Client: The target is an antitoxin SocA-like Panacea domain-containing protein from Lactobacillaceae, possibly just one domain. My binder is an antibody Fv.

Target sequence: MSMMELSKHVLNVGRNCGVTNLQLQKVMYFTLKDYLKDEGESEFIEKLYDKPFETWQYGPVVPDLYYRYSGNGSMTINDEGKYNNKYSIFDKAIKKYLSEDVFELVERSHQEKFWKEHQGENQERDEYTLDDIIGE

Starting Fv: VH: EVKLVESGGGLVQPGGSLSLSCAASGFDFDDYTETWVRQPPGKALEWLALINTKLLGGTTEYSASVKGRFTISRDNSQSILYLQMNALRAEDSATYYCTRDNDLAPPAHYWGQGTTLTVSS VL: DIQMTQSPASLSVSVGETVTITCRATKNIRGDLAWYQQKQGRSPQLLVYAASYLADGVPSRFSGSGSGTQFSLRINSLQSEDFGNYYCQHDYNYPKTFGGGTKLEIK

The predicted pose of the binder on its target:
């Protein structure tokens, strides 16, 4: 279980539409947020969340995933991913957020208390805990 | 394809003013943070200023060396980045580059060809 | 402001040799470091981002490493096209300062 595996699952679910790096980050964030709000913190999610989101300029980002896919610039990620049945519970949310405008998702993340409070001096980046993702 | 083209460089006397432009194409200009970087002849690169998108609050940041004298701005309808330079000094002589970051964060992935400013008597 | 100290300032080496250039930050910048190559008369080009990831089209003889305050760019089996200037830059916060540069010359 890992955030990397989940990212490949998201890429596969979105393979016919194309997924950008920015879109991948936002879809993963809001998909996990929906799950956490509905199901709470679980052993499944605690094991999945092996790499935290950070408060980046364009909203929550998992740095390792961003850097892995940055070789494509702003273009659609050239990786078909890999579907994994253990993540199928996320498919409905993934499809929902893949259909939304990515910059509207960025703006939505900017309205969250944690992101606003952790803009820091000169754009320092702070890690989201699972509680921070749930928010208020 | 992403393109950035600087213009407006030239010869200016100390204390003078000049405005640089950077024409952008091949991407949705409104969606990206834009940056000016300069390089004096034979010297290192120097980060100068950036301007964020409307989504990021339209904020600007400046290096201490130019704060108060230079103003970065953008015209999203024309996809042009500007640098208004006032109270020019000899040490402002440099090639000026505009840059665009990758999607989510630096570093500068796209650079223009540069435009050269010379400040001399 | 975070200062970037780059060394050496210049190197004179032969084609086929291996070179290491270093960059030190005055503050922990995690892995938020980029390397650029600039050939004479040209704009800089991104080589490495996030300390260790190669930009598209960069030959595998280039590699970046480091985290925190100490970073290196390694060039294995130098080619004639590799001579020029190299700069590090942090992207941790503002201002996003550059190192002083390393001039790599043919021996």

What is the site like?

Consultant: It combines helices, bearing Y66, Y67 and F103, with loops bearing E54 to Y58 and N122 to E127. Numbering is sequential along each chain, including the antibody's heavy (HC) and light (LC) chains. All structures and binding effects here are computed, not measured, and may be mistaken.

Client: What does HC N52Y with LC D56H do?

Consultant: Predicted binding is weaker. Originally HC N52 hydrogen-bonds to target Q57 and LC D56 rests against target G71. Tyrosine may be too bulky for that bond, but the variant has no reliable pose.

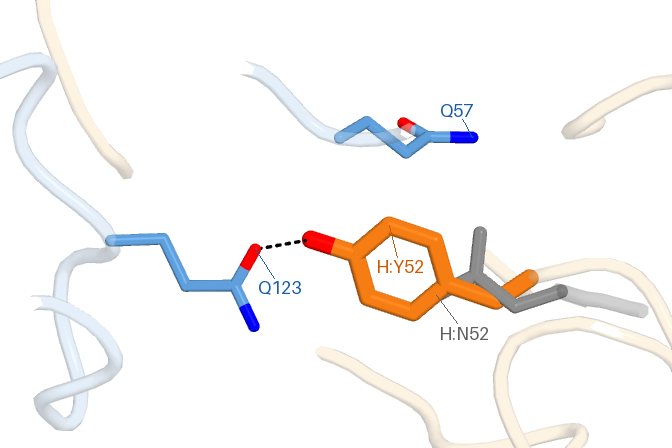
HC N52Y near target Q57 and Q123, with old side chains gray, new ones orange and target residues blue. The close-ups each come from a single predicted structure, whose polar contacts are dashed; the text follows the consensus of the predictions, so the two can differ.

Client: And HC T53V/A105T with LC Y53M/D56S?

Consultant: Predicted affinity decreases sharply. The substitutions affect HC A105, whose backbone bonds to target Y66, and LC Y53, which lies against target Y67. With placement uncertain, no single cause emerges.

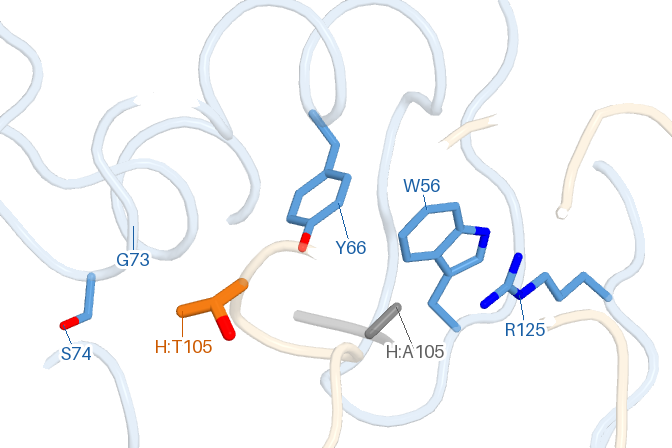
HC A105T, overlaid on the earlier pose, near target Y66 and G73.

Client: How about HC T33F/L55H with LC D32R/N93K?

Consultant: Predicted binding weakens. No dependable pose forms, but LC D32R puts a positive charge where aspartate pairs with target R125, and HC T33F removes a hydroxyl that can bond to target Q57.

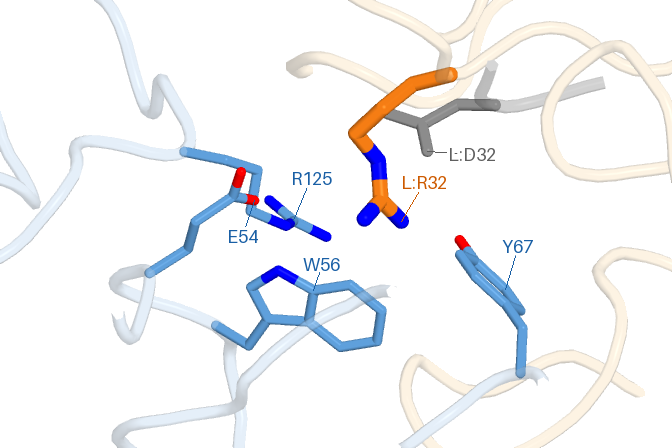
LC D32R near target E54 and R125.

Client: What about HC D103F/A105L?

Consultant: Predicted affinity increases, making this the best design so far. In CDR-H3, HC F103 trades aspartate's contact with target S74 for a light touch on Y66, while HC L105 keeps the backbone bond to Y66. LC Y49 gains contact with target G71. Greater hydrophobicity may suit this aromatic surface.

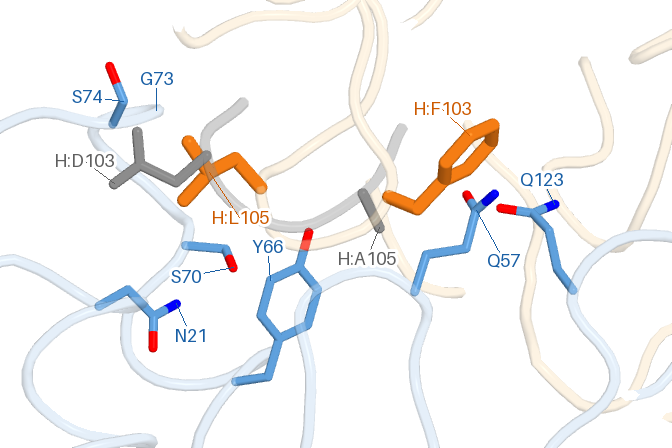
HC D103F/A105L near target Y66 and S74, with the old binder overlaid on the new pose.

Client: On that design, HC T33S/P106I with LC R30D/D56N?

Consultant: Predicted binding is weaker. LC D30 pairs with target R125 but sits near the like-charged E54, and LC N56 lets go of target G71 and N72. The pose shifts, pulling HC L104 off target W56 and V61; these losses may outweigh the new contacts.

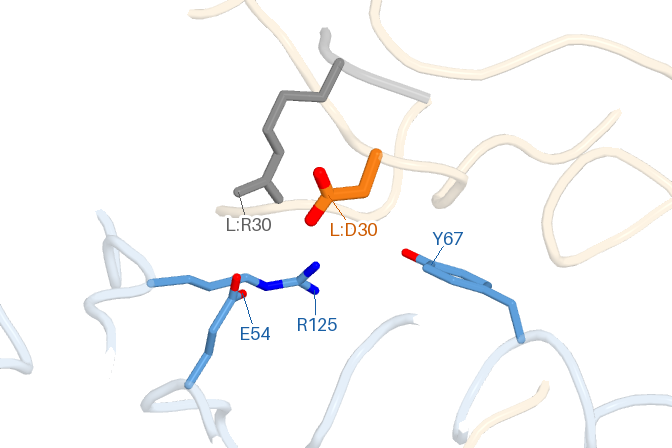
LC R30D near target E54, Y67 and R125.

Client: HC L55G/L104I/L105V with LC R30V?

Consultant: There is a large decrease in predicted affinity, and the pose is uncertain. Glycine removes the CDR-H2 side chain covering target Y58, F103, V106 and E107. Branching near the backbone may also fit poorly at HC 104 and 105.

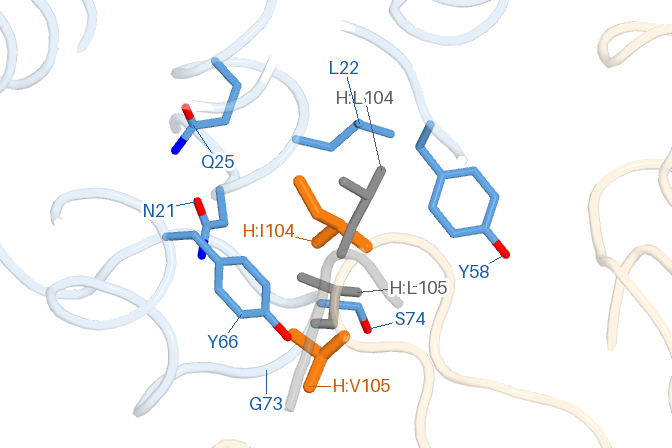
HC L104I/L105V near target L22, Y58 and Y66.

Client: What happens with HC F103W/P106Q?

Consultant: Predicted binding weakens. HC W103 reaches target L22 and S74, and HC Q106 bonds to target Q57, while LC Y49 stops packing against target G71. The contacts don't readily explain the result.

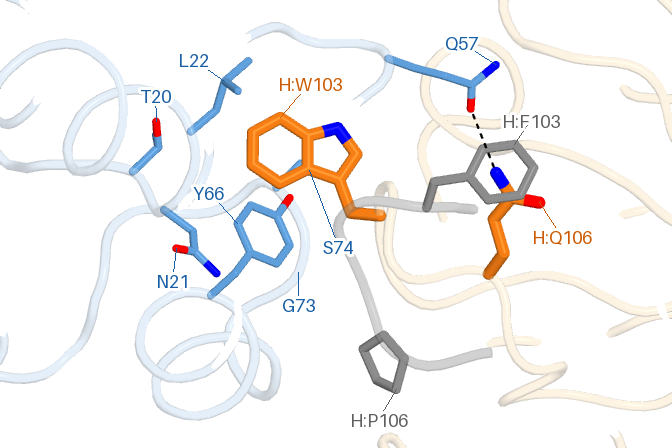
HC F103W/P106Q near target L22, Q57 and S74, with the old binder overlaid on the new pose.

Client: And HC F103H with LC A50I?

Consultant: Predicted binding is much weaker. Histidine makes HC 103 more polar, and isoleucine may crowd target Y67, which LC A50 touches. Without a trustworthy pose, both are conjecture.

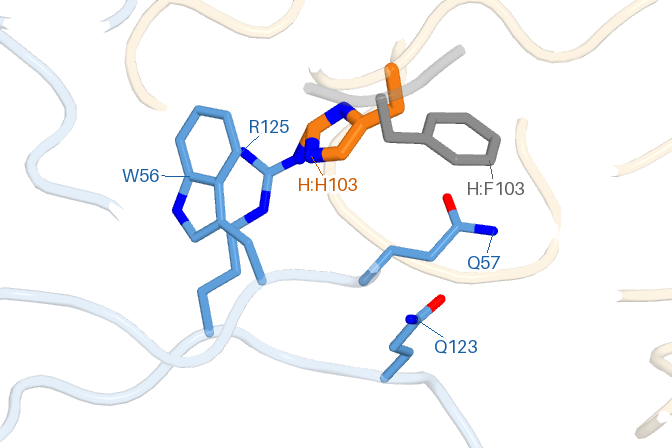
HC F103H near target W56, Q57 and R125.

Client: LC Y49V/N93A?

Consultant: Predicted affinity decreases steeply, with no settled pose. Framework residue LC Y49 lies against target Y67, S70 and G71 and bonds to the backbone there, which valine's side chain cannot do. Alanine also shortens the residue touching target N122.

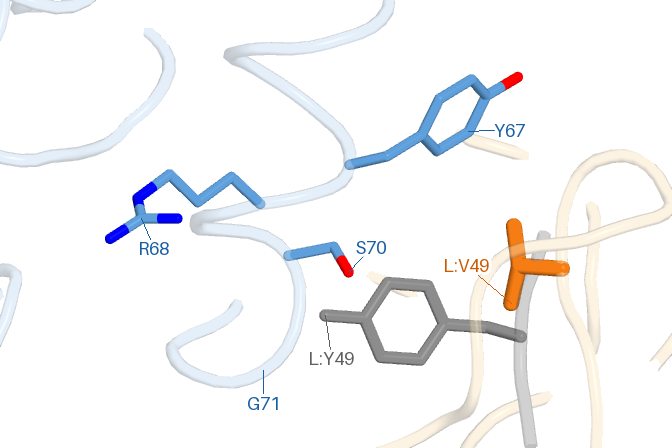
LC Y49V near target Y67, S70 and G71.

Client: How does HC D31Q/L56D fare?

Consultant: Predicted binding is far weaker. HC D31 normally touches target F103, and HC L56 covers target Q57 and Y58. Burying a charge in that leucine's place could be costly, though the variant cannot be placed reliably.

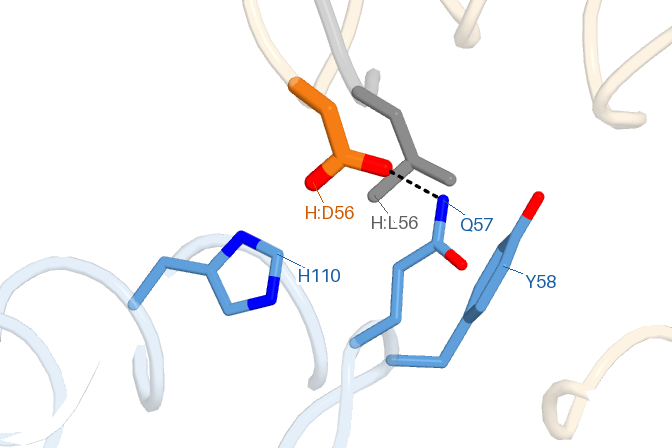
HC L56D near target Q57 and Y58.

Client: HC P106L with LC Y92I?

Consultant: Predicted affinity is essentially unchanged, so neither is kept. HC L106 adds packing against target Y66 and Y67, while LC 92 still only grazes the loop around target Q123. Extra contact need not help.

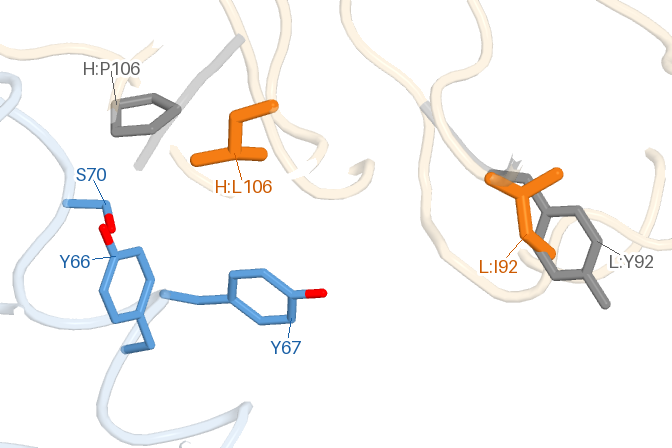
HC P106L/LC Y92I, with target Y66 and Y67 drawn and the old binder overlaid on the new pose.

Client: What of HC T33I with LC Y53F?

Consultant: Predicted affinity decreases greatly, leaving the pose unresolved. Each substitution removes a hydroxyl, beside target Y58 and Y67 respectively, but the earlier contacts don't explain so large an effect.

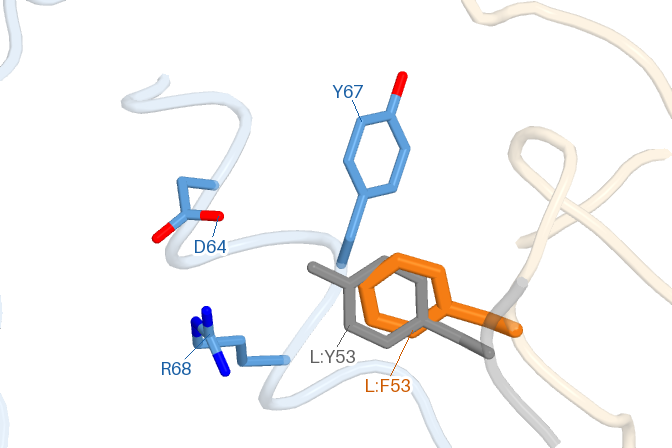
LC Y53F near target D64 and Y67.

Client: And HC L55F/L104M with LC D32Y/Y92R?

Consultant: Predicted binding is much stronger, and this becomes the best design so far. The pose shifts. HC F55 covers the same patch as leucine, while HC M104 keeps target Y58 and Y66 and exchanges W56 and V61 for L22. LC Y32 replaces a salt bridge to target R125 with packing and bonds to target E54. LC R92 forms a salt bridge with target E124, plausibly suiting that acidic loop. The four share the credit.

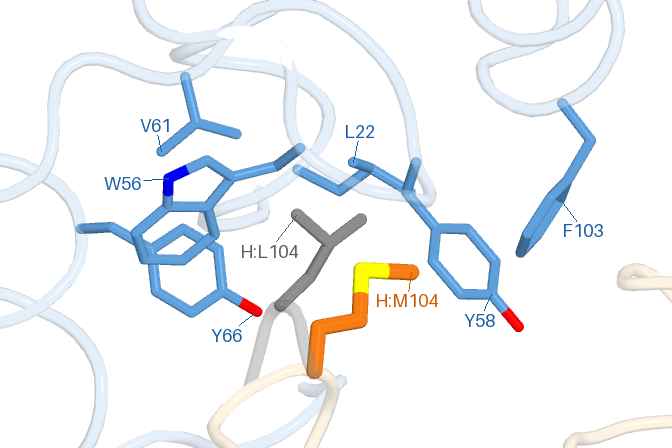
HC L104M near target L22, Y58 and Y66.

Client: From there, HC N102R/M104L with LC N93S/Y94F?

Consultant: Predicted affinity decreases. HC R102 adds a bond to target S70, but HC 104 loses target Y66 and LC Y53 loses its bond to target D64. LC F94 swaps a bond to target Q123 for a backbone bond with N122. Which change dominates is unclear.

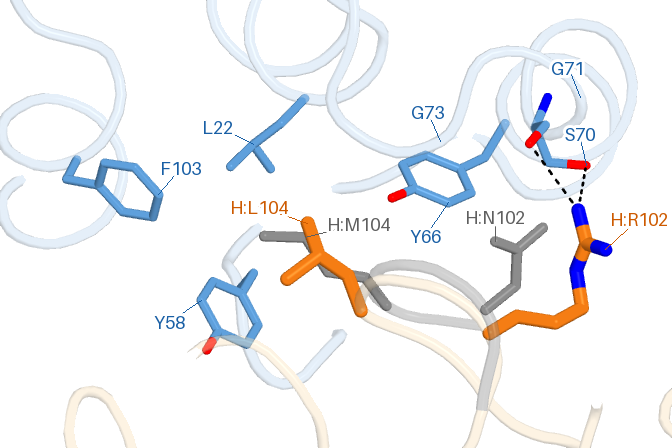
HC N102R/M104L near target L22, Y66 and S70.

Client: What about just LC N93S/Y94L?

Consultant: Predicted binding strengthens, so both carry forward. In CDR-L3, LC S93 moves from target N122 to E124, and LC L94 bonds backbone to backbone with N122 while still covering Q123. LC R30 gains a salt bridge with target E127. A better fit along this loop may offset lost bonds to target S70 and D64.

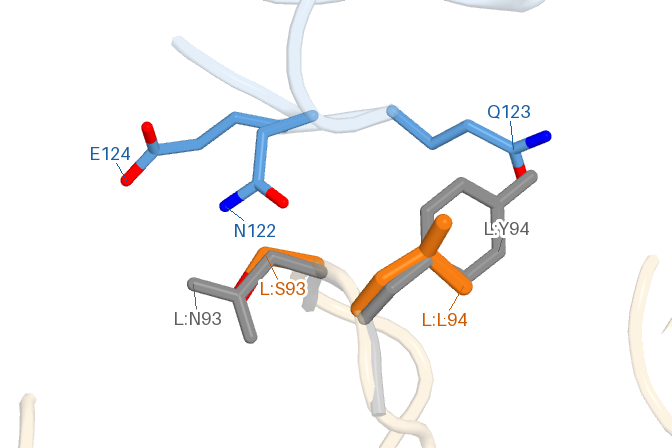
LC N93S/Y94L near target N122, Q123 and E124, with the old binder overlaid on the new pose.

Client: Adding HC N102K with LC Y53R?

Consultant: Predicted affinity increases, giving a new best design so far. HC 102 has no stable contact before or after, and LC R53 lies against target Y67 as tyrosine does. Added positive charge may suit this acidic target, but the contacts show no cause.

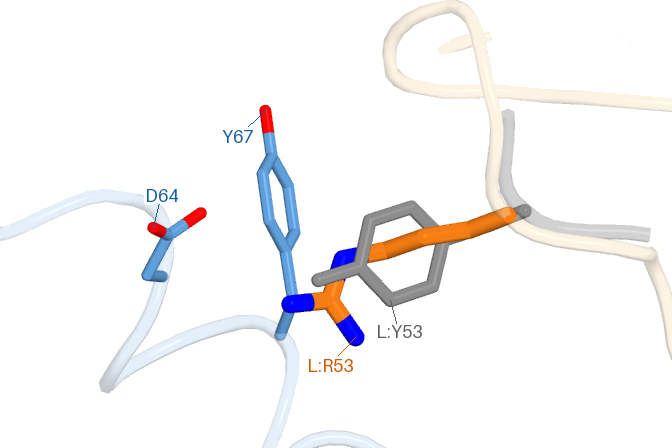
LC Y53R near target D64 and Y67.

Client: And LC Y32L/Y49N?

Consultant: Predicted binding is weaker. LC L32 still touches target R125 but loses tyrosine's hydrogen bonds and packing with E54 and W56. LC N49 only brushes target Y67. Both tyrosines seem useful, though their effects aren't separated.

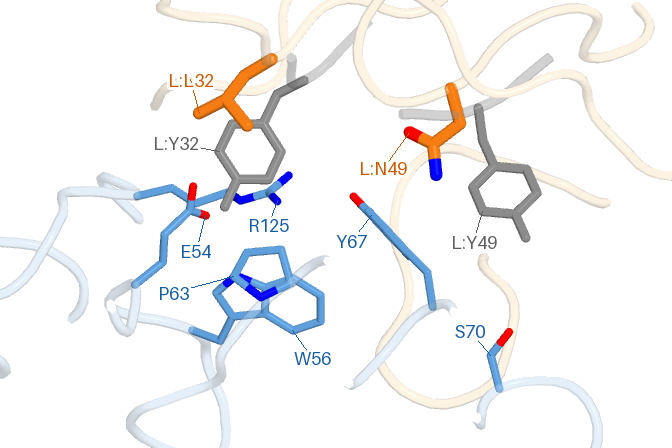
LC Y32L/Y49N near target E54, W56, Y67 and R125.

Client: Which design is best overall?

Consultant: The one carrying HC L55F/N102K/D103F/L104M/A105L and LC D32Y/Y53R/Y92R/N93S/Y94L. Its predicted binding is much stronger than the starting design's, with a confidently modelled interface.

Final sequences: VH: EVKLVESGGGLVQPGGSLSLSCAASGFDFDDYTETWVRQPPGKALEWLALINTKFLGGTTEYSASVKGRFTISRDNSQSILYLQMNALRAEDSATYYCTRDKFMLPPAHYWGQGTTLTVSS VL: DIQMTQSPASLSVSVGETVTITCRATKNIRGYLAWYQQKQGRSPQLLVYAASRLADGVPSRFSGSGSGTQFSLRINSLQSEDFGNYYCQHDRSLPKTFGGGTKLEIK

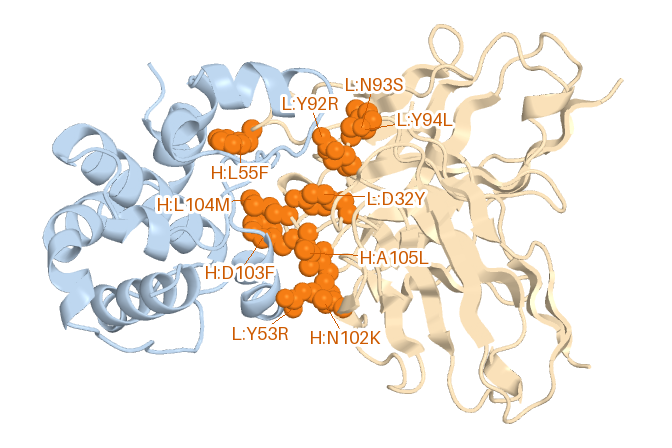
The whole final complex, with the target pale blue, the binder pale orange and side chains that differ from the start as orange spheres.

Client: So what does this target want?

Consultant: The predictions favor hydrophobic side chains on the heavy chain: HC F55 over target Y58, F103 and V106, HC L56 beside Y58, HC M104 against L22, and HC F103 and L105 around Y66. Small, polar HC N52 and T53 supply hydrogen bonds to target Q57 and Y58.

On the light chain, they favor LC Y49, A50 and R53 against target Y67, and LC Y32 spanning target E54, W56 and R125. Arginines at LC 30 and 92 meet the target's acidic E54, E124, D126 and E127, while LC S93 and L94 follow the loop around N122.

They disfavor replacing LC Y32 or Y49 with smaller residues, stripping hydrophobic bulk from HC 55 or 56, and enlarging HC T33 or N52. Every variant combines substitutions, so each single-position preference remains an inference.